Design review of an antibody Fv against thioredoxin

The starting design was an antibody Fv that sat across a largely hydrophobic patch of its target, thioredoxin.

Target sequence: MKIEILGTGCSKCNKTKEIVEKAVKETGVDAEIIKVEDFDKILGYGVMVTPALVVDGDVKAAGKVPSVDEIKKWIKK

Starting design: VH: QVQLVQSGAEVKKPGASVKVSCKASGYTFTSYMMHWVRQAPGQGLEWMGYIVPKYGITKYNEKFKGKATMTSDTSASTAYMELSSLRSDDTAVYYCARHNFMNRALDYWGQGTTVTVSS VL: DIVMTQSPSTLSASVGDRVTITCKASQSDSDYAAWYQQKPGKAPKLLISDTDKLQSGVPSRFSGSGSGTEFTLTISSLQPDDFATYFCQQLEDNIWTFGQGTKLEIK

Here is the predicted structure of the unmutated complex.
């Protein structure tokens, strides 16, 4: 499973990463967590706002920091 | 100066198609998304969808899937929207508007293209 | 369905008044809102992005605030040039939605 956090190094982006790490730990899902900060790469996801969370190529959230429970819902089998 | 110049007014019969153009200048066309917004006579603004010209990525408001097709020509810095199977309730002003994920708003708008569908 | 509700739909006020327009979303998908001004026969013009960021060239009497599902546009001292229709815009369910508009009429 690939979890991508799109954003240009903002505090919300870092907080999103922390909550993703917590959700992965609590669920035990085998996931690679990646911060994507390259402008052209972010543009290629077609998201309307950052930070954005992408799980296996699917945009799950944009413009807010998701809760740990929301992330668990998206990454669970 | 950022400028979005749209094609002229169109009068069409029901069942026809129309293709509206939006020529951009004053910025790097491939660094932005282009949105389309319609406004029926006396009505509010209705988001239709966007294209990411660099990658050809499109996203449509569900209401307009099958009605609208958004394309672009990066060598001409021009976005297009084609409306198919026109009906009288497609009569509206259609705007293009620029957006980048860092700005979170439609910061520059075209002048609008009036499309009139009548028998 | 996700709904953006502006209030009031029509507002009548005098030059010099403080006016407030409210935009409420049916759910909280974004902490950000934008506000646009549209005069008759013209394209919309961006006034405020990111809830409270005033665009270049927009008079300082315009301001924005809010979070979650409720956002406001305030004009601190209404001028004759402010006669227009105002739209809020938010991201909801990964789509952009506009409020239905507020027509501001000068007494």
């Amino acid at each position: 499973m690939k979890i991508e956090i799109l954003g240009t190094g903002c505090s919300k982006c870092n907080k999103t990463k922390e909550i993703v790490e917590k959700a992965v730990k609590e669920t035990g899902v085998d996931a690679e967590i990646i911060k994507v900060e390259d402008f052209d790469k972010i543009l290629g996801y077609g998201v309307m706002v950052t930070p954005a969370l992408v799980v296996d190529g699917d945009v799950k959230a944009a413009g807010k920091v998701p809760s740990v429970d929301e992330i668990k819902k998206w990454i669970k089998k | 100066q950022v400028q979005l110049v749209q094609s002229g007014a169109e009068v069409k019969k029901p069942g026809a198609s129309v293709k509206v153009s939006c020529k951009a200048s004053g910025y790097t066309f491939t660094s932005y998304m282009m949105h389309w917004v319609r406004q029926a006579p006396g009505q509010g603004l209705e988001w239709m969808g966007y294209i990411v010209p660099k990658y050809g990525i499109t996203k449509y408001n569900e209401k307009f899937k099958g009605k609208a097709t958004m394309t672009s020509d990066t060598s001409a810095s021009t976005a297009y929207m084609e409306l198919s199977s026109l009906r009288s309730d497609d009569t509206a002003v259609y705007y293009c508007a620029r957006h980048n994920f860092m700005n979170r708003a439609l910061d520059y708008w075209g002048q609008g293209t009036t499309v009139t569908v009548s028998s | 369905d996700i709904v953006m509700t502006q209030s009031p739909s029509t507002l009548s006020a005098s030059v010099g008044d403080r006016v407030t327009i409210t935009c409420k979303a049916s759910q909280s998908d974004s902490d950000y809102a934008a506000w646009y001004q549209q005069k008759p026969g013209k394209a919309p013009k961006l006034l405020i992005s990111d809830t409270d960021k005033l665009q270049s060239g927009v008079p300082s009497r315009f301001s924005g605030s809010g979070s979650g599902t409720e956002f406001t546009l305030t004009i601190s001292s209404l001028q004759p040039d402010d006669f227009a229709t105002y739209f809020c815009q938010q991201l909801e369910d990964n789509i952009w939605t506009f409020g239905q508009g507020t027509k501001l009429e000068i007494k």

All structures and outcomes here were computed predictions, and none was measured in a laboratory. Numbering is sequential along each chain rather than by an antibody scheme. Binder residues are marked VH or VL, and unmarked residues belong to the target.

The target loop from G46 to T50 lay at the centre, with both chains gathered around M48. VH covered the neighbouring helix, where VH F101 lay against F39, I42 and L43 and VH K54 paired with D40. At the edge, VL aspartates formed salt bridges with K12 and K64.

Round 1 made four VH mutations: M to F at position 33, H to Y at 99, M to F at 102 and A to G at 105. VH M33 had touched L43 and G46, VH H99 had hydrogen-bonded to the M48 backbone, VH M102 had touched F39, and VH A105 had no steady contact. Given these mutations, the variant was expected to surpass the starting design in binding, and it became the reference, the best design so far and the base for further mutations. VH F33 added V47 and M48 to its contacts, while VH Y99 and VH F102 kept their predecessors' partners. Broader coverage of the loop may have helped, though no mutation was tested alone.

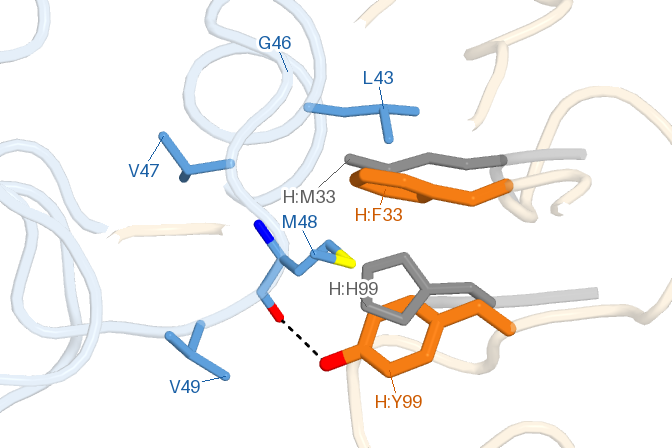
VH M to F at 33 and H to Y at 99 beside target L43 and G46 to V49, with old side chains gray, new ones orange and target residues blue. These views use one predicted model apiece and draw its polar contacts as dashes; the text goes by what most predictions agree on, which may be fewer bonds.

Round 2 changed VH F to W at position 101, and VL D to Q at 29, L to V at 91 and D to W at 93. VH F101 had nestled among F39, I42 and M48 to T50. VL D29 had grazed K64, VL L91 had touched M48 and V49, and VL D93 had bonded to A62 and K64. The result was predicted to grip less firmly than the reference. VH W101 lost V49, VL V91 lost M48, and VL W93 traded polar bonds for packing, any of which could have contributed.

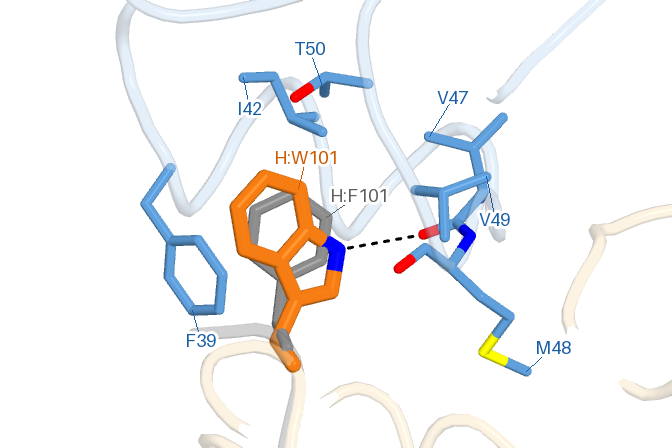
VH F to W at 101 beside target F39, I42 and V47 to T50.

Round 3 changed VH F to M at position 101 and F to W at 102, and VL N to K at 94 and I to F at 95. Both VH rings had touched F39, VL N94 had hydrogen-bonded to the G46 and M48 backbones, and VL I95 had brushed M48. These mutations weakened predicted binding. VH M101 kept only F39 and I42, and neither new VL residue held a contact. A looser hold on the loop probably outweighed the new reach of VH W102 to T8.

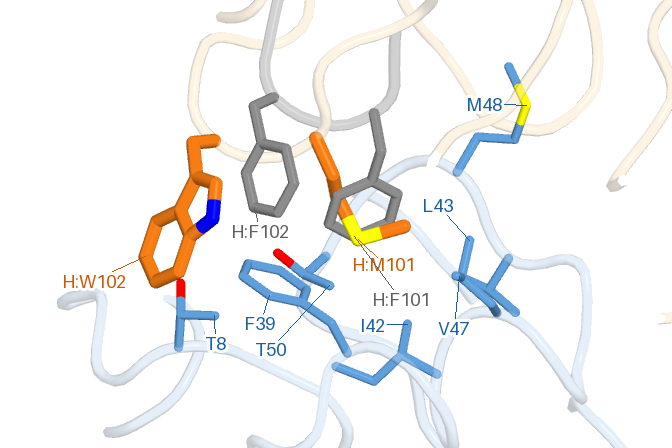
VH F to M at 101 and F to W at 102 near target T8, F39, I42 and M48.

Round 4 changed only VH Y to L at position 50, where the tyrosine had touched M48 and hydrogen-bonded to the G46 backbone. The variant behaved in the modelling as a poorer binder. Leucine still met M48 but lacked a hydroxyl for the bond, a likely cause, although the salt bridge from VL D93 to K64 also disappeared.

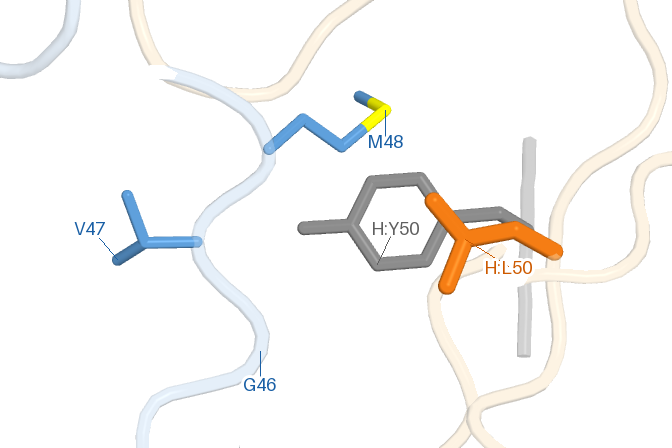
VH Y to L at 50 beside target G46, V47 and M48.

Round 5 changed VH V to R at position 52, I to Y at 57 and Y to I at 99, and VL W to M at 96. The first two had rested on L43 and G44 respectively, and the others on M48. With these included, the binder was expected to underperform the reference by a wide margin. It could not be placed reliably on the target, so no contacts were available to explain the loss.

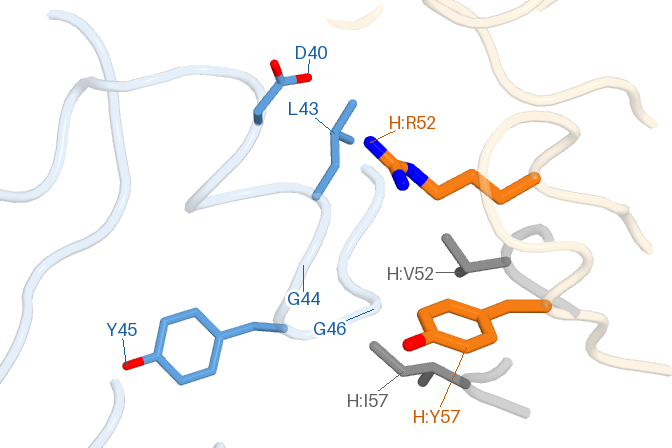
VH V to R at 52 and I to Y at 57 near target D40 and L43 to G46.

Round 6 changed VH F to R at position 101, which had spanned helix and loop, and VL L to F at 91, which had touched M48 and V49. Predicted binding ended up far worse. VL F91 kept both partners, but VH R101 retained only F39. Placing a charge in this hydrophobic site was the likelier cause.

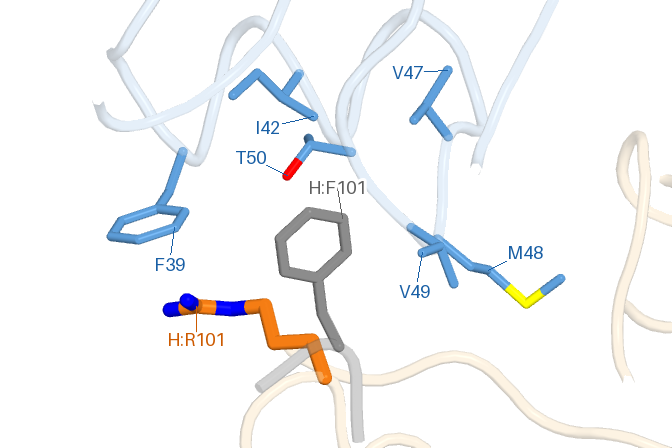
VH F to R at 101 beside target F39, I42 and V47 to T50.

Round 7 changed VL D to K at position 29, near K64, and VL N to F at 94, which had bonded to the loop backbone. Given this pair, the variant was expected to roughly equal the reference, and it was not kept. VL F94 settled against V59, while VL S28 and VL S30 gained contacts with K64 and G63, perhaps offsetting the lost hydrogen bonds and a lost K64 salt bridge.

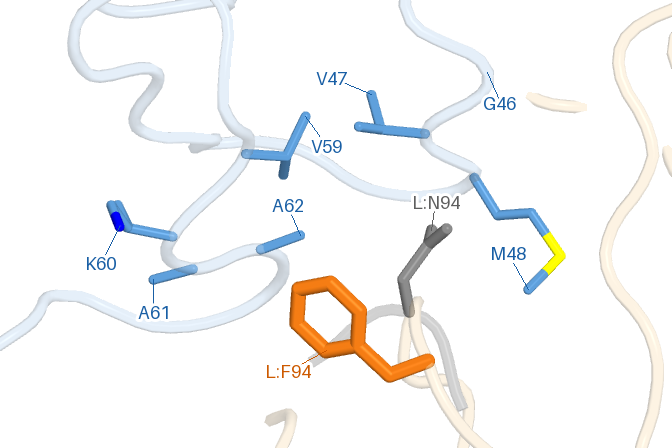
VL N to F at 94 near target G46 to M48 and V59 to A62.

Round 8 changed VL W to G at position 96, where the tryptophan had pressed against M48. This yielded a binder predicted to grip more firmly, and it became the reference. Glycine hardly met M48, VL S30 gained a hydrogen bond to the G63 backbone, and VH F101 lost V49. Removing bulk may have let the Fv settle better, though the contacts alone did not establish that.

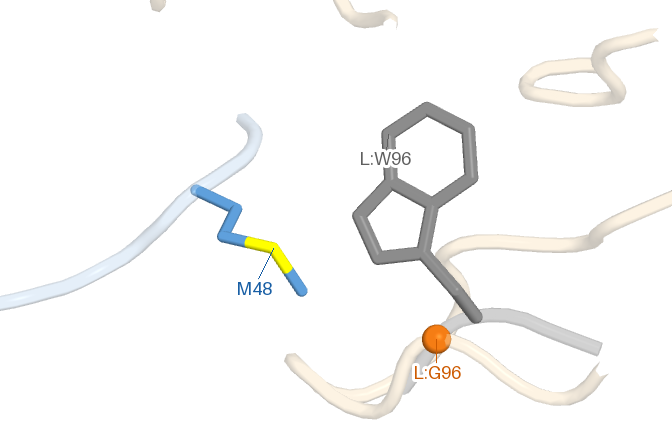
VL W to G at 96 beside target M48.

Round 9 changed VH F to L at position 33, Y to F at 99 and F to M at 102, and VL G to I at 96. VH F33 had covered L43 and G46 to M48, VH Y99 had bonded to M48, VH F102 had touched F39, and VL G96 had skimmed M48. The set weakened computed binding. VL I96 packed against M48, but VH L33 kept only M48, VH F99 lost the hydrogen bond, and VH M102 left F39. Those VH losses plausibly added up.

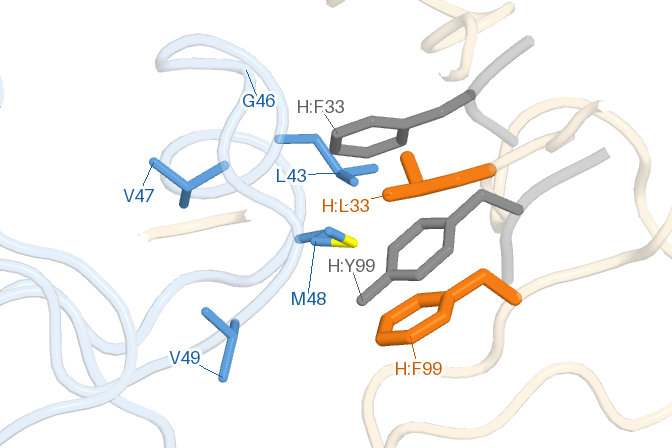
VH F to L at 33 and Y to F at 99 beside target L43 and G46 to V49.

Round 10 changed VH S to F at position 31, and VL Y to D at 32, N to S at 94 and I to L at 95. VL Y32 had touched V49 and G63 and bonded to the T50 backbone, VL N94 had bonded to G46 and M48, and the other two had made glancing contacts. The variant was modelled as a weaker binder. VL D32 lost contact and VL S94 only brushed the loop, while the other two remained marginal. Releasing both holds together may have been too costly.

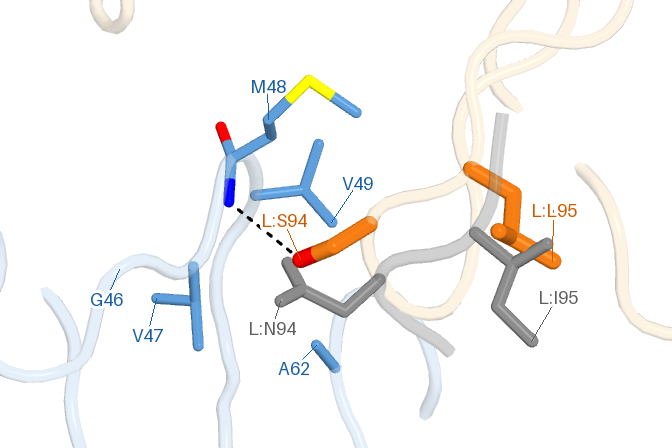
VL N to S at 94 and I to L at 95 near target G46 to V49 and A62.

Round 11 changed only VH F to I at position 101, whose ring had touched F39, I42, M48 and T50. With this mutation, the binder was expected to underperform the reference. Isoleucine lost I42 and T50, suggesting that it was too short to span the site.

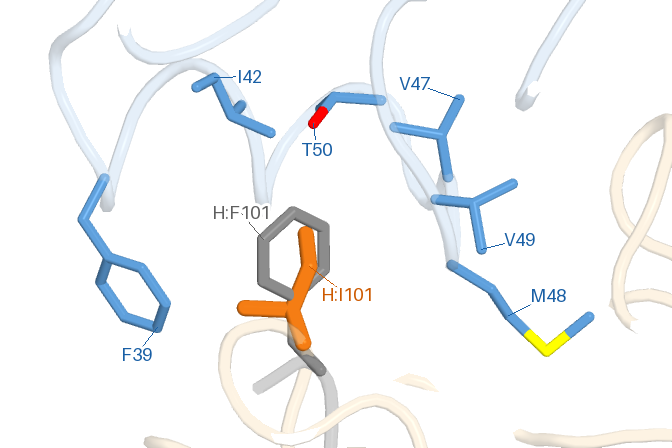
VH F to I at 101 beside target F39, I42 and V47 to T50.

Round 12 changed VL D to N at position 29, which had grazed K64, and VL Y to K at 32, which had met V49, T50 and G63. Predicted binding ended up about as before, and the reference stayed. Neither new residue held a contact, but VH R104 gained a hydrogen bond to the T50 backbone. That bond had also appeared in round 10, so it was at most a partial explanation.

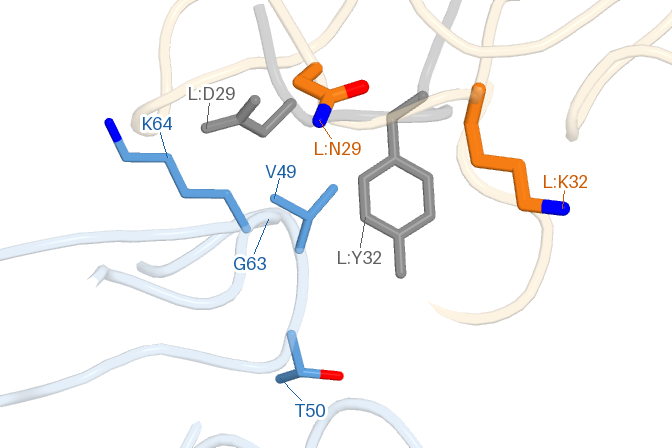
VL Y to K at 32 and D to N at 29 near target V49, T50, G63 and K64.

Round 13 changed VH F to V at position 102, which had lain on F39, and VL G to L at 96, at the edge of M48. Given these mutations, the variant was expected to fall short of the reference. VH V102 lost F39, VL L96 gained no packing, and several VL contacts along A62 to K64 disappeared. Either the missing ring or the added VL bulk could have been responsible.

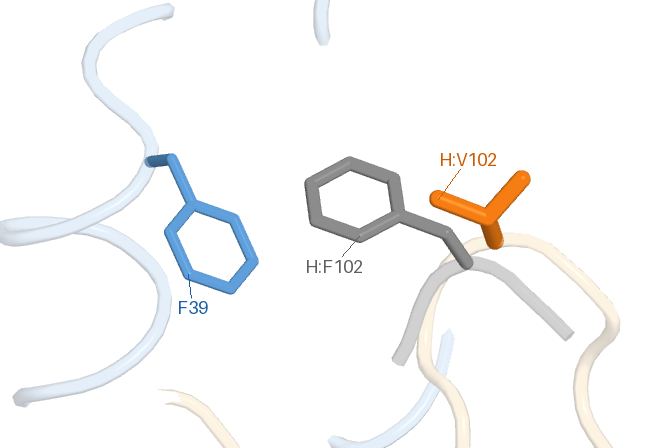
VH F to V at 102 beside target F39.

Round 14 changed VH F to M at position 101, and VL D to Y at 29, D to V at 93 and N to Y at 94. VH F101 had bridged helix and loop, VL D29 had grazed K64, VL D93 had bonded to A62 and K64, and VL N94 to G46 and M48. The result was predicted to grip about as firmly as the reference and was not kept. VH M101 again held only F39 and I42, but VL V93 packed against V47 and A62 and made a backbone hydrogen bond with M48, while VL Y94 touched V47. The rearranged VL contacts may have compensated.

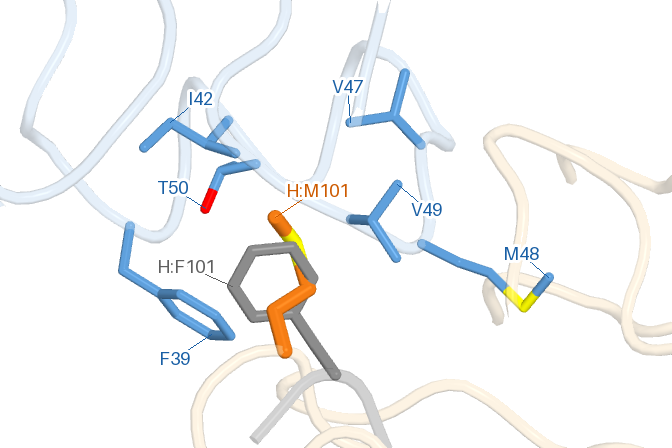
VH F to M at 101 beside target F39, I42 and V47 to T50.

Round 15 changed VH M to I at position 34 and VL A to V at 33, neither of which had steadily touched the target. The pair strengthened predicted binding and was kept. The new residues made no steady contact either, and VL N94 lost its bond to G46, so contacts did not explain the gain. Better internal support for the binding loops was one possibility.

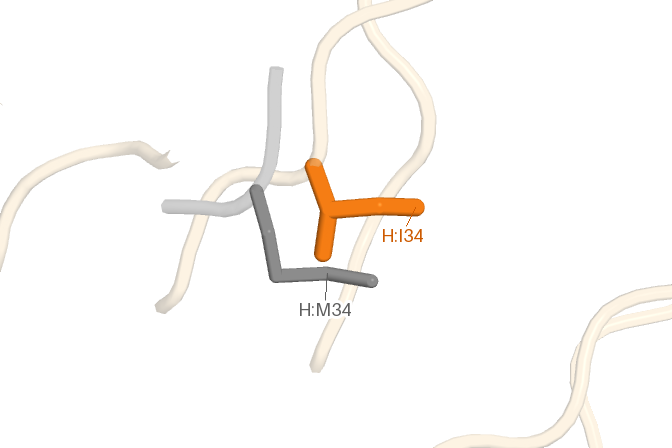
VH M to I at 34, with no target residue close enough to be drawn.

The round 15 design was the best overall and was predicted to bind far better than the start. It carried the mutations of rounds 1, 8 and 15, giving F33, I34, Y99, F102 and G105 in VH, and V33 and G96 in VL.

Final design: VH: QVQLVQSGAEVKKPGASVKVSCKASGYTFTSYFIHWVRQAPGQGLEWMGYIVPKYGITKYNEKFKGKATMTSDTSASTAYMELSSLRSDDTAVYYCARYNFFNRGLDYWGQGTTVTVSS VL: DIVMTQSPSTLSASVGDRVTITCKASQSDSDYVAWYQQKPGKAPKLLISDTDKLQSGVPSRFSGSGSGTEFTLTISSLQPDDFATYFCQQLEDNIGTFGQGTKLEIK

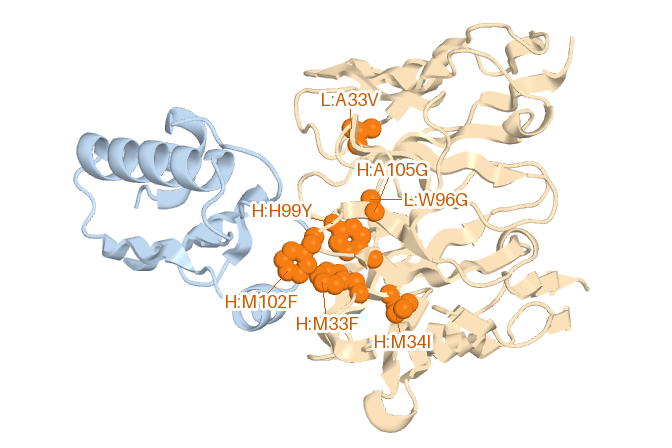
The final complex, with the target pale blue, the binder pale orange and side chains that differ from the start as orange spheres.

The predictions favored aromatic packing over F39, I42, L43 and M48, combined with hydrogen bonds to the target's loop backbone. That meant phenylalanine at VH 33, 101 and 102, tyrosine at VH 50 and 99, and glycine at VL 96. Single mutations supported the choices at VH 50, VH 101 and VL 96. The others rested on combined changes, as did leucine at VL 91 and the branched residues at VH 34 and VL 33.

The predictions disfavored isoleucine at VH 101 and leucine at VH 50, along with combinations that put a charge at VH 101, or removed the ring at VH 102 while refilling VL 96. VL 29, 32, 93 and 94 were more tolerant, accepting some substitutions when other contacts formed, though none of those variants improved predicted binding.